User: The target is the BRCT domain of DNA ligase from Nitratiruptor sp. Where does this 66-residue minibinder sit on it?

Target: VENSPLAHKTVVLTGEMKLPRSKIKELLERAGAHVTNSVSHHTDYVFYGENPGSKFQKAQQLGVPLLPEEKMWELLKEAGIEA

Starting binder: SPEGDEMNHELMKRLKARMRRLGLSEATRKELSAMFNDLYEDHPEVSARKMYAIMVAEVDRVARNQ

Backbone model:
């Protein structure tokens, strides 16, 4: 999606969300994001659901923006993707 | 895998229901859920069924010690 707010962003998912992880990854990739499993200095956003674990803490440590699941759905909608 | 992720999602719901039935406090349920989410996220090579069995055993152990 050419005007997607997620285009070329590297993101990590952590915690419990409303859909299975693989489905959310598919949606984010359709929006142009690159989904990785590890938080690094190259990570643009960490999206968190309920009861996030160590990846939330790592994002805090590295200064990577932490966004709640609700914001992820807003960005996907802006990219033209609704679940 | 997509099938494994769907199974993990459903089995987590069952696990949370089990924690409530066993009377675990909210604080304990959140702590265990965070630990389980780390395990699911860090161990994609482990089947959903095997992971669930490990987690049920841990929930039951914690409940016995409360």
């Amino acid at each position: 999606v050419e005007n997607s707010p997620l285009a070329h962003k590297t993101v990590v998912l952590t915690g419990e969300m409303k859909l299975p992880r693989s489905k959310i990854k598919e949606l984010l990739e359709r929006a142009g994001a690159h989904v990785t499993n590890s938080v690094s200095h190259h990570t643009d956003y960490v999206f968190y659901g309920e009861n996030p674990g160590s990846k939330f803490q790592k994002a805090q440590q590295l200064g990577v923006p932490l966004l709640p699941e609700e914001k992820m759905w807003e960005l996907l909608k802006e990219a033209g993707i609704e679940a | 895998s997509p099938e494994g992720d769907e199974m993990n999602h459903e089995l987590m719901k069952r696990l949370k229901a089990r924690m409530r039935r066993l009377g675990l406090s909210e604080a304990t349920r959140k702590e265990l859920s965070a630990m389980f989410n780390d395990l699911y996220e860090d161990h994609p090579e482990v089947s959903a069924r095997k992971m669930y069995a490990i987690m049920v055993a841990e929930v039951d152990r914690v409940a016995r010690n409360q």

Reply: The site spans target L13 to S22 and E50 to K55, mostly loops. The binder's first helix lies along target K18 to S22, while its second covers T14 to E16 and N51 to K55. All structures and outcomes here come from computed predictions, not measurements.

User: Call the best design so far the template. Trial 1 changes A to I at position 34, in the second helix, where alanine grazes target N51, P52 and G53. Should this substitution be avoided?

Reply: No, it boosts predicted binding and enters the template. Binder I34 rests against target N51, and binder K30 gains a hydrogen bond to the same residue. The larger side chain probably fills space beside the loop.

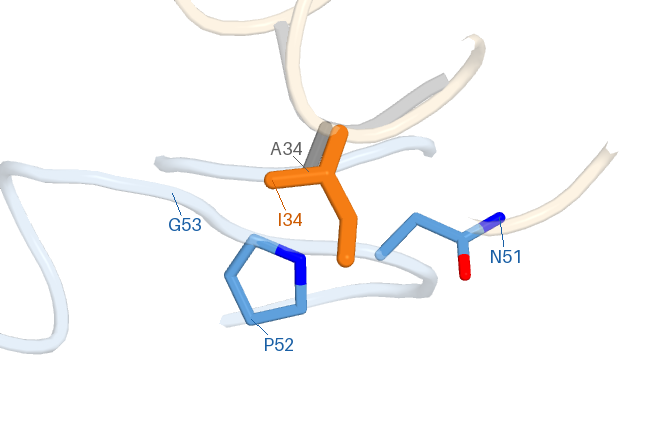
A to I at position 34 beside target N51, P52 and G53, with the old side chain gray, the new one orange and target residues blue. Here and below, any dashes link polar atoms that lie close in one sampled model; a bond that most other predictions lack is treated as absent in the text.

User: Trial 2 changes P to H at position 2, where the first helix meets target S22. Does the variant retain less affinity than the template?

Reply: Yes, it is predicted to retain far less. Histidine keeps that contact and adds a backbone hydrogen bond to target S22, but binder H9 loses its packing against target K18 and L19. Replacing proline may shift how the helix sits.

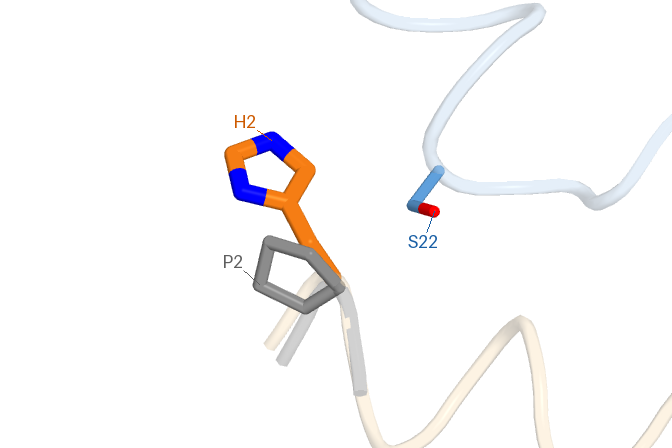
P to H at position 2, with target S22.

User: Trial 3 changes A to Q at position 27 and M to R at position 35, second-helix residues with no lasting target contact. State whether the pair is favourable or unfavourable for binding.

Reply: Favourable in the prediction, and both are carried forward. Neither new residue settles against the target, so contacts don't explain the gain, and neither can be credited alone.

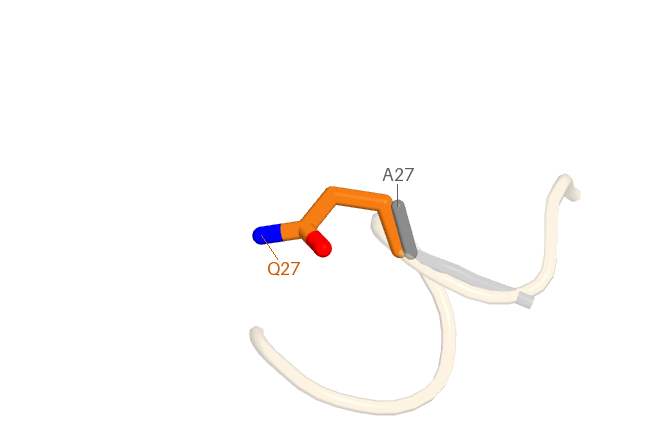
A to Q at position 27, with no target residue close enough to draw.

User: Trial 4 changes D to L at position 5 and S to N at position 33. The aspartate touches target R21 and S22, hydrogen bonding to the latter's backbone; the serine lies against target N51. Is binding up, down or flat?

Reply: Down sharply, as modelled, with no reliable placement of the binder. Leucine's side chain cannot replace the aspartate's hydrogen bond, a plausible cause, although the asparagine may contribute.

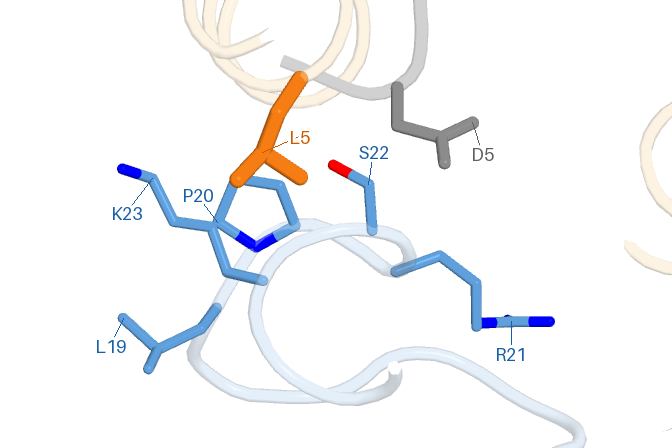
D to L at position 5, overlaid on the template's pose, with target L19 to K23.

User: Trial 5 changes K to S at position 16 and I to F at position 34. The lysine forms a salt bridge from the first helix to target E16, and the isoleucine touches target N51. Tell me whether affinity improves.

Reply: No, predicted affinity drops steeply, and the binding arrangement becomes uncertain. Serine has no charge to pair with target E16, and a rigid phenyl ring may fit the loop poorly. Either could be responsible.

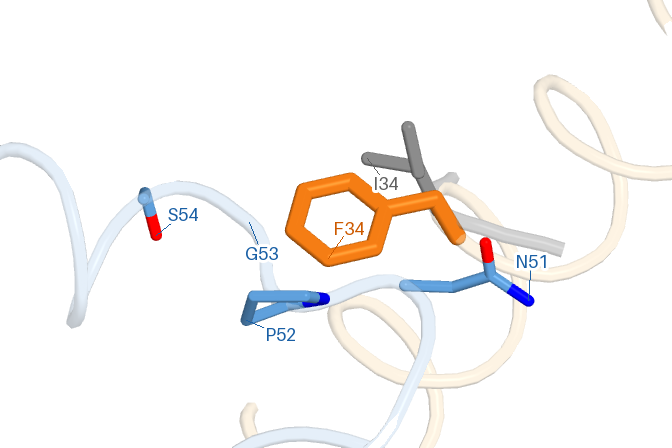
I to F at position 34, overlaid on the template's pose, with target N51 to S54.

User: Trial 6 changes only I to Y at position 34, against target N51. Should it be avoided?

Reply: Yes, computed binding drops greatly, leaving no dependable structure to inspect. Since isoleucine beats both alanine and tyrosine, this spot seems to suit moderate bulk, with too little room for an aromatic ring.

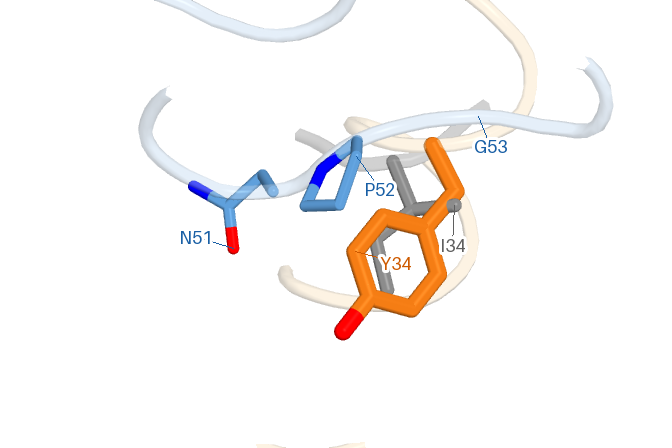
I to Y at position 34, with target N51, P52 and G53.

User: Trial 7 changes K to S at position 30 and S to Y at position 33. Both original residues meet target N51, the lysine through a hydrogen bond. Does this variant retain less affinity?

Reply: Yes, much less is predicted. Binder Y33 still lies against target N51, but binder S30 only brushes it. Binder N37 trades its hydrogen bond to target E16 for one to the backbone of target E50, and binder D5 gains one to target S22. The new bonds apparently fail to make up for those lost.

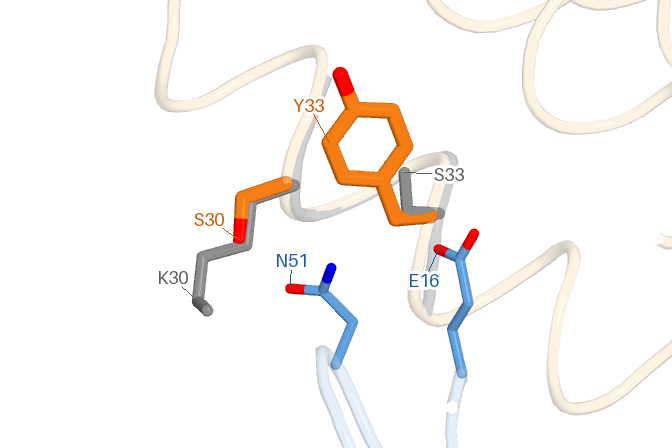
K to S at position 30 and S to Y at position 33, with target E16 and N51.

User: Trial 8 changes S to H at position 33, against target N51, and Y to E at position 40, where tyrosine skims target R21. Is that favourable or unfavourable?

Reply: Strongly unfavourable for predicted binding, and no trustworthy pose emerges. Histidine may crowd the loop, though the glutamate could also be at fault. Placing an acid near an arginine does not guarantee a useful salt bridge.

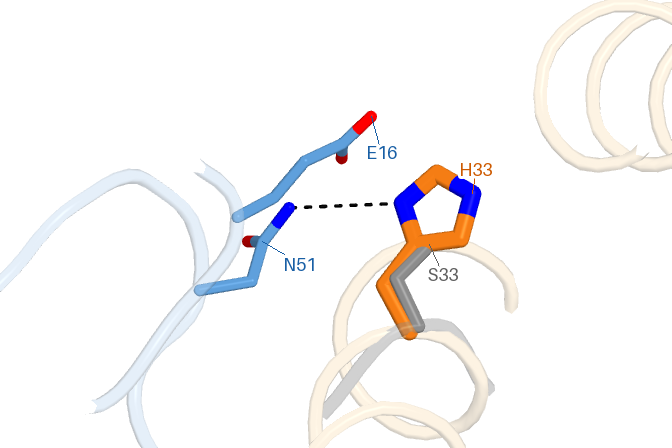
S to H at position 33, with target E16 and N51.

User: Trial 9 changes N to K at position 37 and D to S at position 38. The asparagine hydrogen bonds to target E16 and the N51 backbone. The aspartate lies against target G53 and bonds to both the side chain and backbone of target S54. Up, down or flat?

Reply: Far down in the prediction, with the binder's position unresolved. Asparagine's compact amide links two target loops, which lysine probably cannot do despite a charge that complements target E16. Serine is probably too short to reproduce aspartate's hold on target S54. The two effects cannot be separated here.

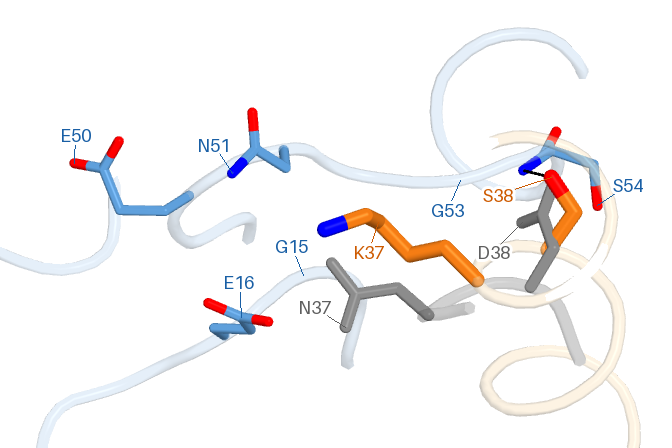
N to K at position 37 and D to S at position 38, with target residues including E16, N51, G53 and S54.

User: Trial 10 changes R to V at position 14, in the first helix, and Y to Q at position 40, in the second. The arginine has no persistent target contact, and the tyrosine just reaches target R21. Tell me whether this improves affinity.

Reply: Yes, predicted affinity improves, and both substitutions join the template. Neither new residue makes a stable target contact, so the cause is unclear. The tyrosine's light touch on target R21 appears dispensable.

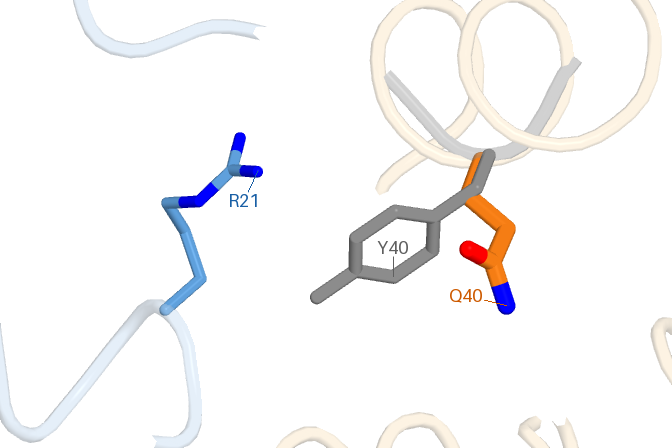
Y to Q at position 40, with target R21.

User: Trial 11 changes K to N at position 30, where lysine hydrogen bonds to target N51. Should that be avoided?

Reply: Not necessarily; it is predicted to be about neutral, and the template keeps lysine. Asparagine sits against target N51 without the hydrogen bond, suggesting that the bond adds little or that packing compensates.

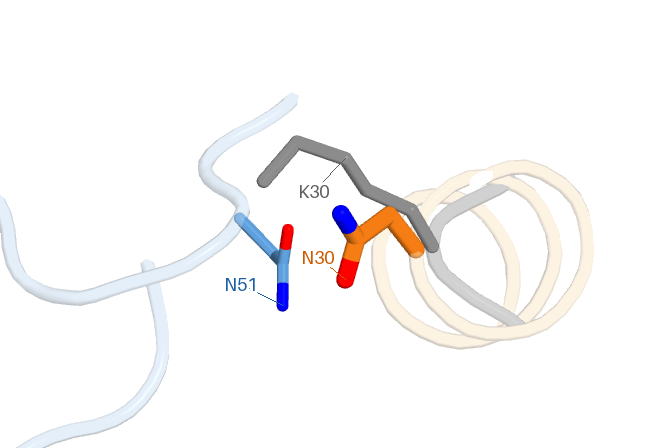
K to N at position 30, with target N51.

User: Trial 12 changes P to N at position 2 and D to K at position 5. The proline lightly touches target S22, while the aspartate hydrogen bonds to that serine's side chain and backbone. Does the variant retain less affinity?

Reply: Yes, its expected affinity is far lower. Neither replacement stays in contact with the target. Lysine cannot accept hydrogen bonds as a carboxylate does, and its charge may be unwelcome near target R21. Losing proline could matter too.

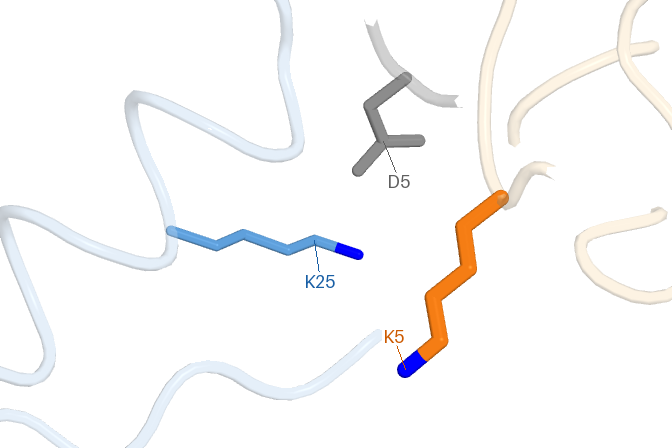
D to K at position 5, with the template overlaid on the variant's pose and target K25 drawn.

User: Trial 13 changes K to T at position 30, again replacing the lysine bonded to target N51. State whether this is favourable or unfavourable.

Reply: Neither; predicted binding looks about the same, so the template stands. Threonine hardly reaches target N51, which suggests that close contact from this position is optional. It also points suspicion at the tyrosine in trial 7, without isolating it.

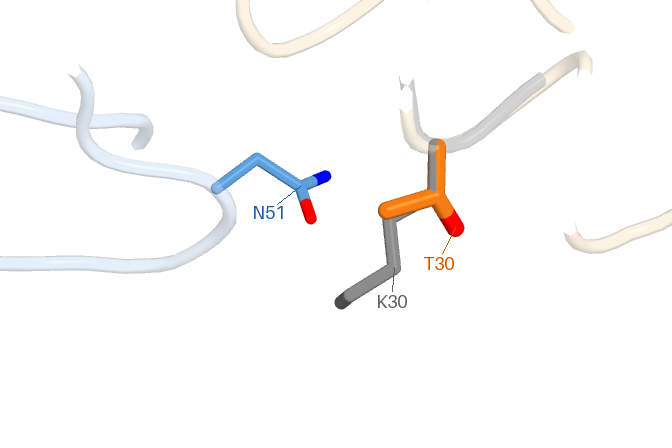
K to T at position 30, with target N51.

User: Trial 14 changes K to N at position 16 and E to Y at position 41. The lysine pairs with target E16. The glutamate forms salt bridges with target R21 and K55, and hydrogen bonds to target T14 and the G15 backbone. Up, down or flat?

Reply: Down heavily, as computed, with no convincing pose. The glutamate's carboxylate suits a spot between two positive side chains, where a bulky, neutral tyrosine is unlikely to serve. Removing the lysine's charge may add to the loss.

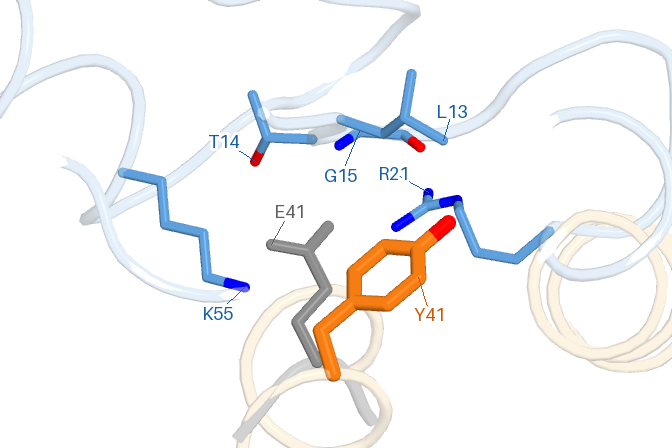
E to Y at position 41, overlaid on the template's pose, with target L13, T14, G15, R21 and K55.

User: Trial 15 changes P to T at position 2 and D to W at position 5, where proline grazes target S22 and aspartate hydrogen bonds to it. Tell me whether affinity improves.

Reply: No, modelled affinity falls a long way. Neither new residue holds a contact with the target. Tryptophan's bulk seems a poor replacement for a small hydrogen-bond acceptor, but the proline's removal again clouds the cause.

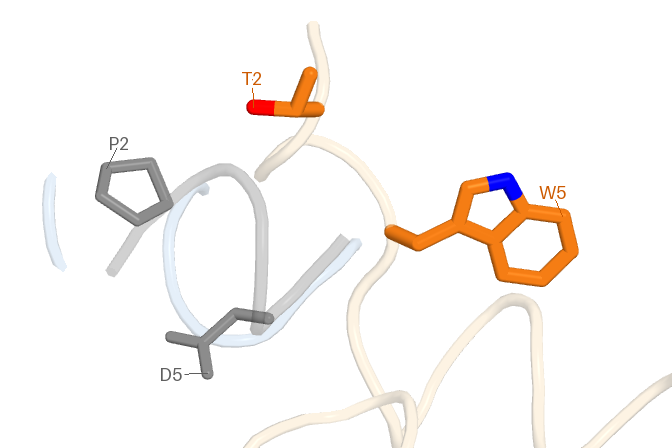
P to T at position 2 and D to W at position 5, with the template overlaid on the variant's pose and no target residue close enough to draw.

User: Trial 16 changes E to D at position 6, which rests on target P20, and N to S at position 37, which links target E16 and N51. Should this pair be avoided?

Reply: Yes, predicted binding drops sharply. Binder D6 only skims target P20 and K23, while binder S37 brushes target G15 and N51 without the former hydrogen bonds. Both substitutions keep similar chemistry but shorten the side chain, so lost reach is a likely explanation.

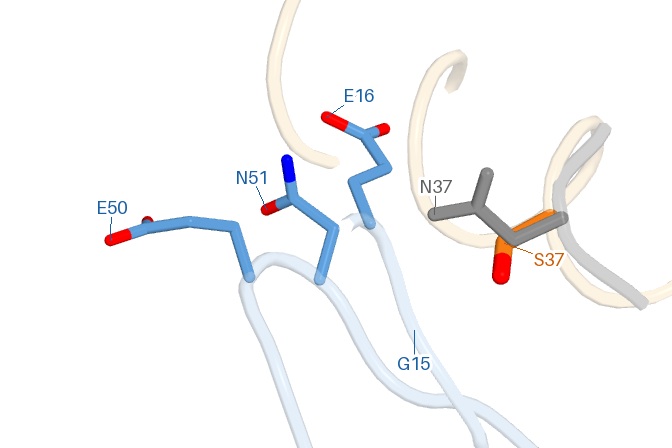
N to S at position 37, with target G15, E16, E50 and N51.

User: Which design is best overall?

Reply: The template from trial 10, predicted to bind far better than the start. It carries R to V at position 14, A to Q at position 27, A to I at position 34, M to R at position 35 and Y to Q at position 40.

Final binder: SPEGDEMNHELMKVLKARMRRLGLSEQTRKELSIRFNDLQEDHPEVSARKMYAIMVAEVDRVARNQ

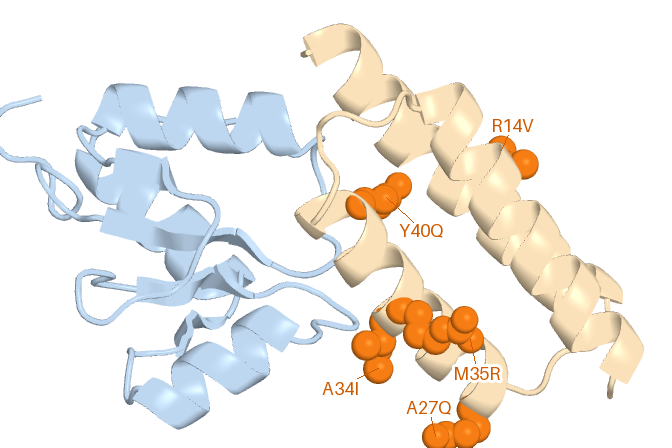
The final complex, with the target pale blue, the binder pale orange and side chains that differ from the start as orange spheres.

User: What does this target want from a binder?

Reply: The predictions favour a largely polar interface with side chains of suitable reach. On the binder's second helix, that means glutamate at 41 between target R21 and K55, asparagine at 37 linking target E16 and N51, and aspartate at 38 for target S54. Beside target N51, they favour a medium-sized aliphatic residue at 34 and probably a small one at 33.

On the first helix, they favour keeping proline at 2, aspartate at 5 for target S22, glutamate at 6 against target P20, and lysine at 16 for target E16. Binder H9 lies along target K18 to P20, though no trial substitutes it. Apart from positions 2 and 34, these preferences rest on contacts and paired substitutions, so each is tentative.

Binder position 30 tolerates asparagine or threonine, and positions with little or no target contact can still yield predicted gains. The predictions argue against aromatic rings at 33 or 34, and against shortening the central polar side chains or removing or reversing their charges.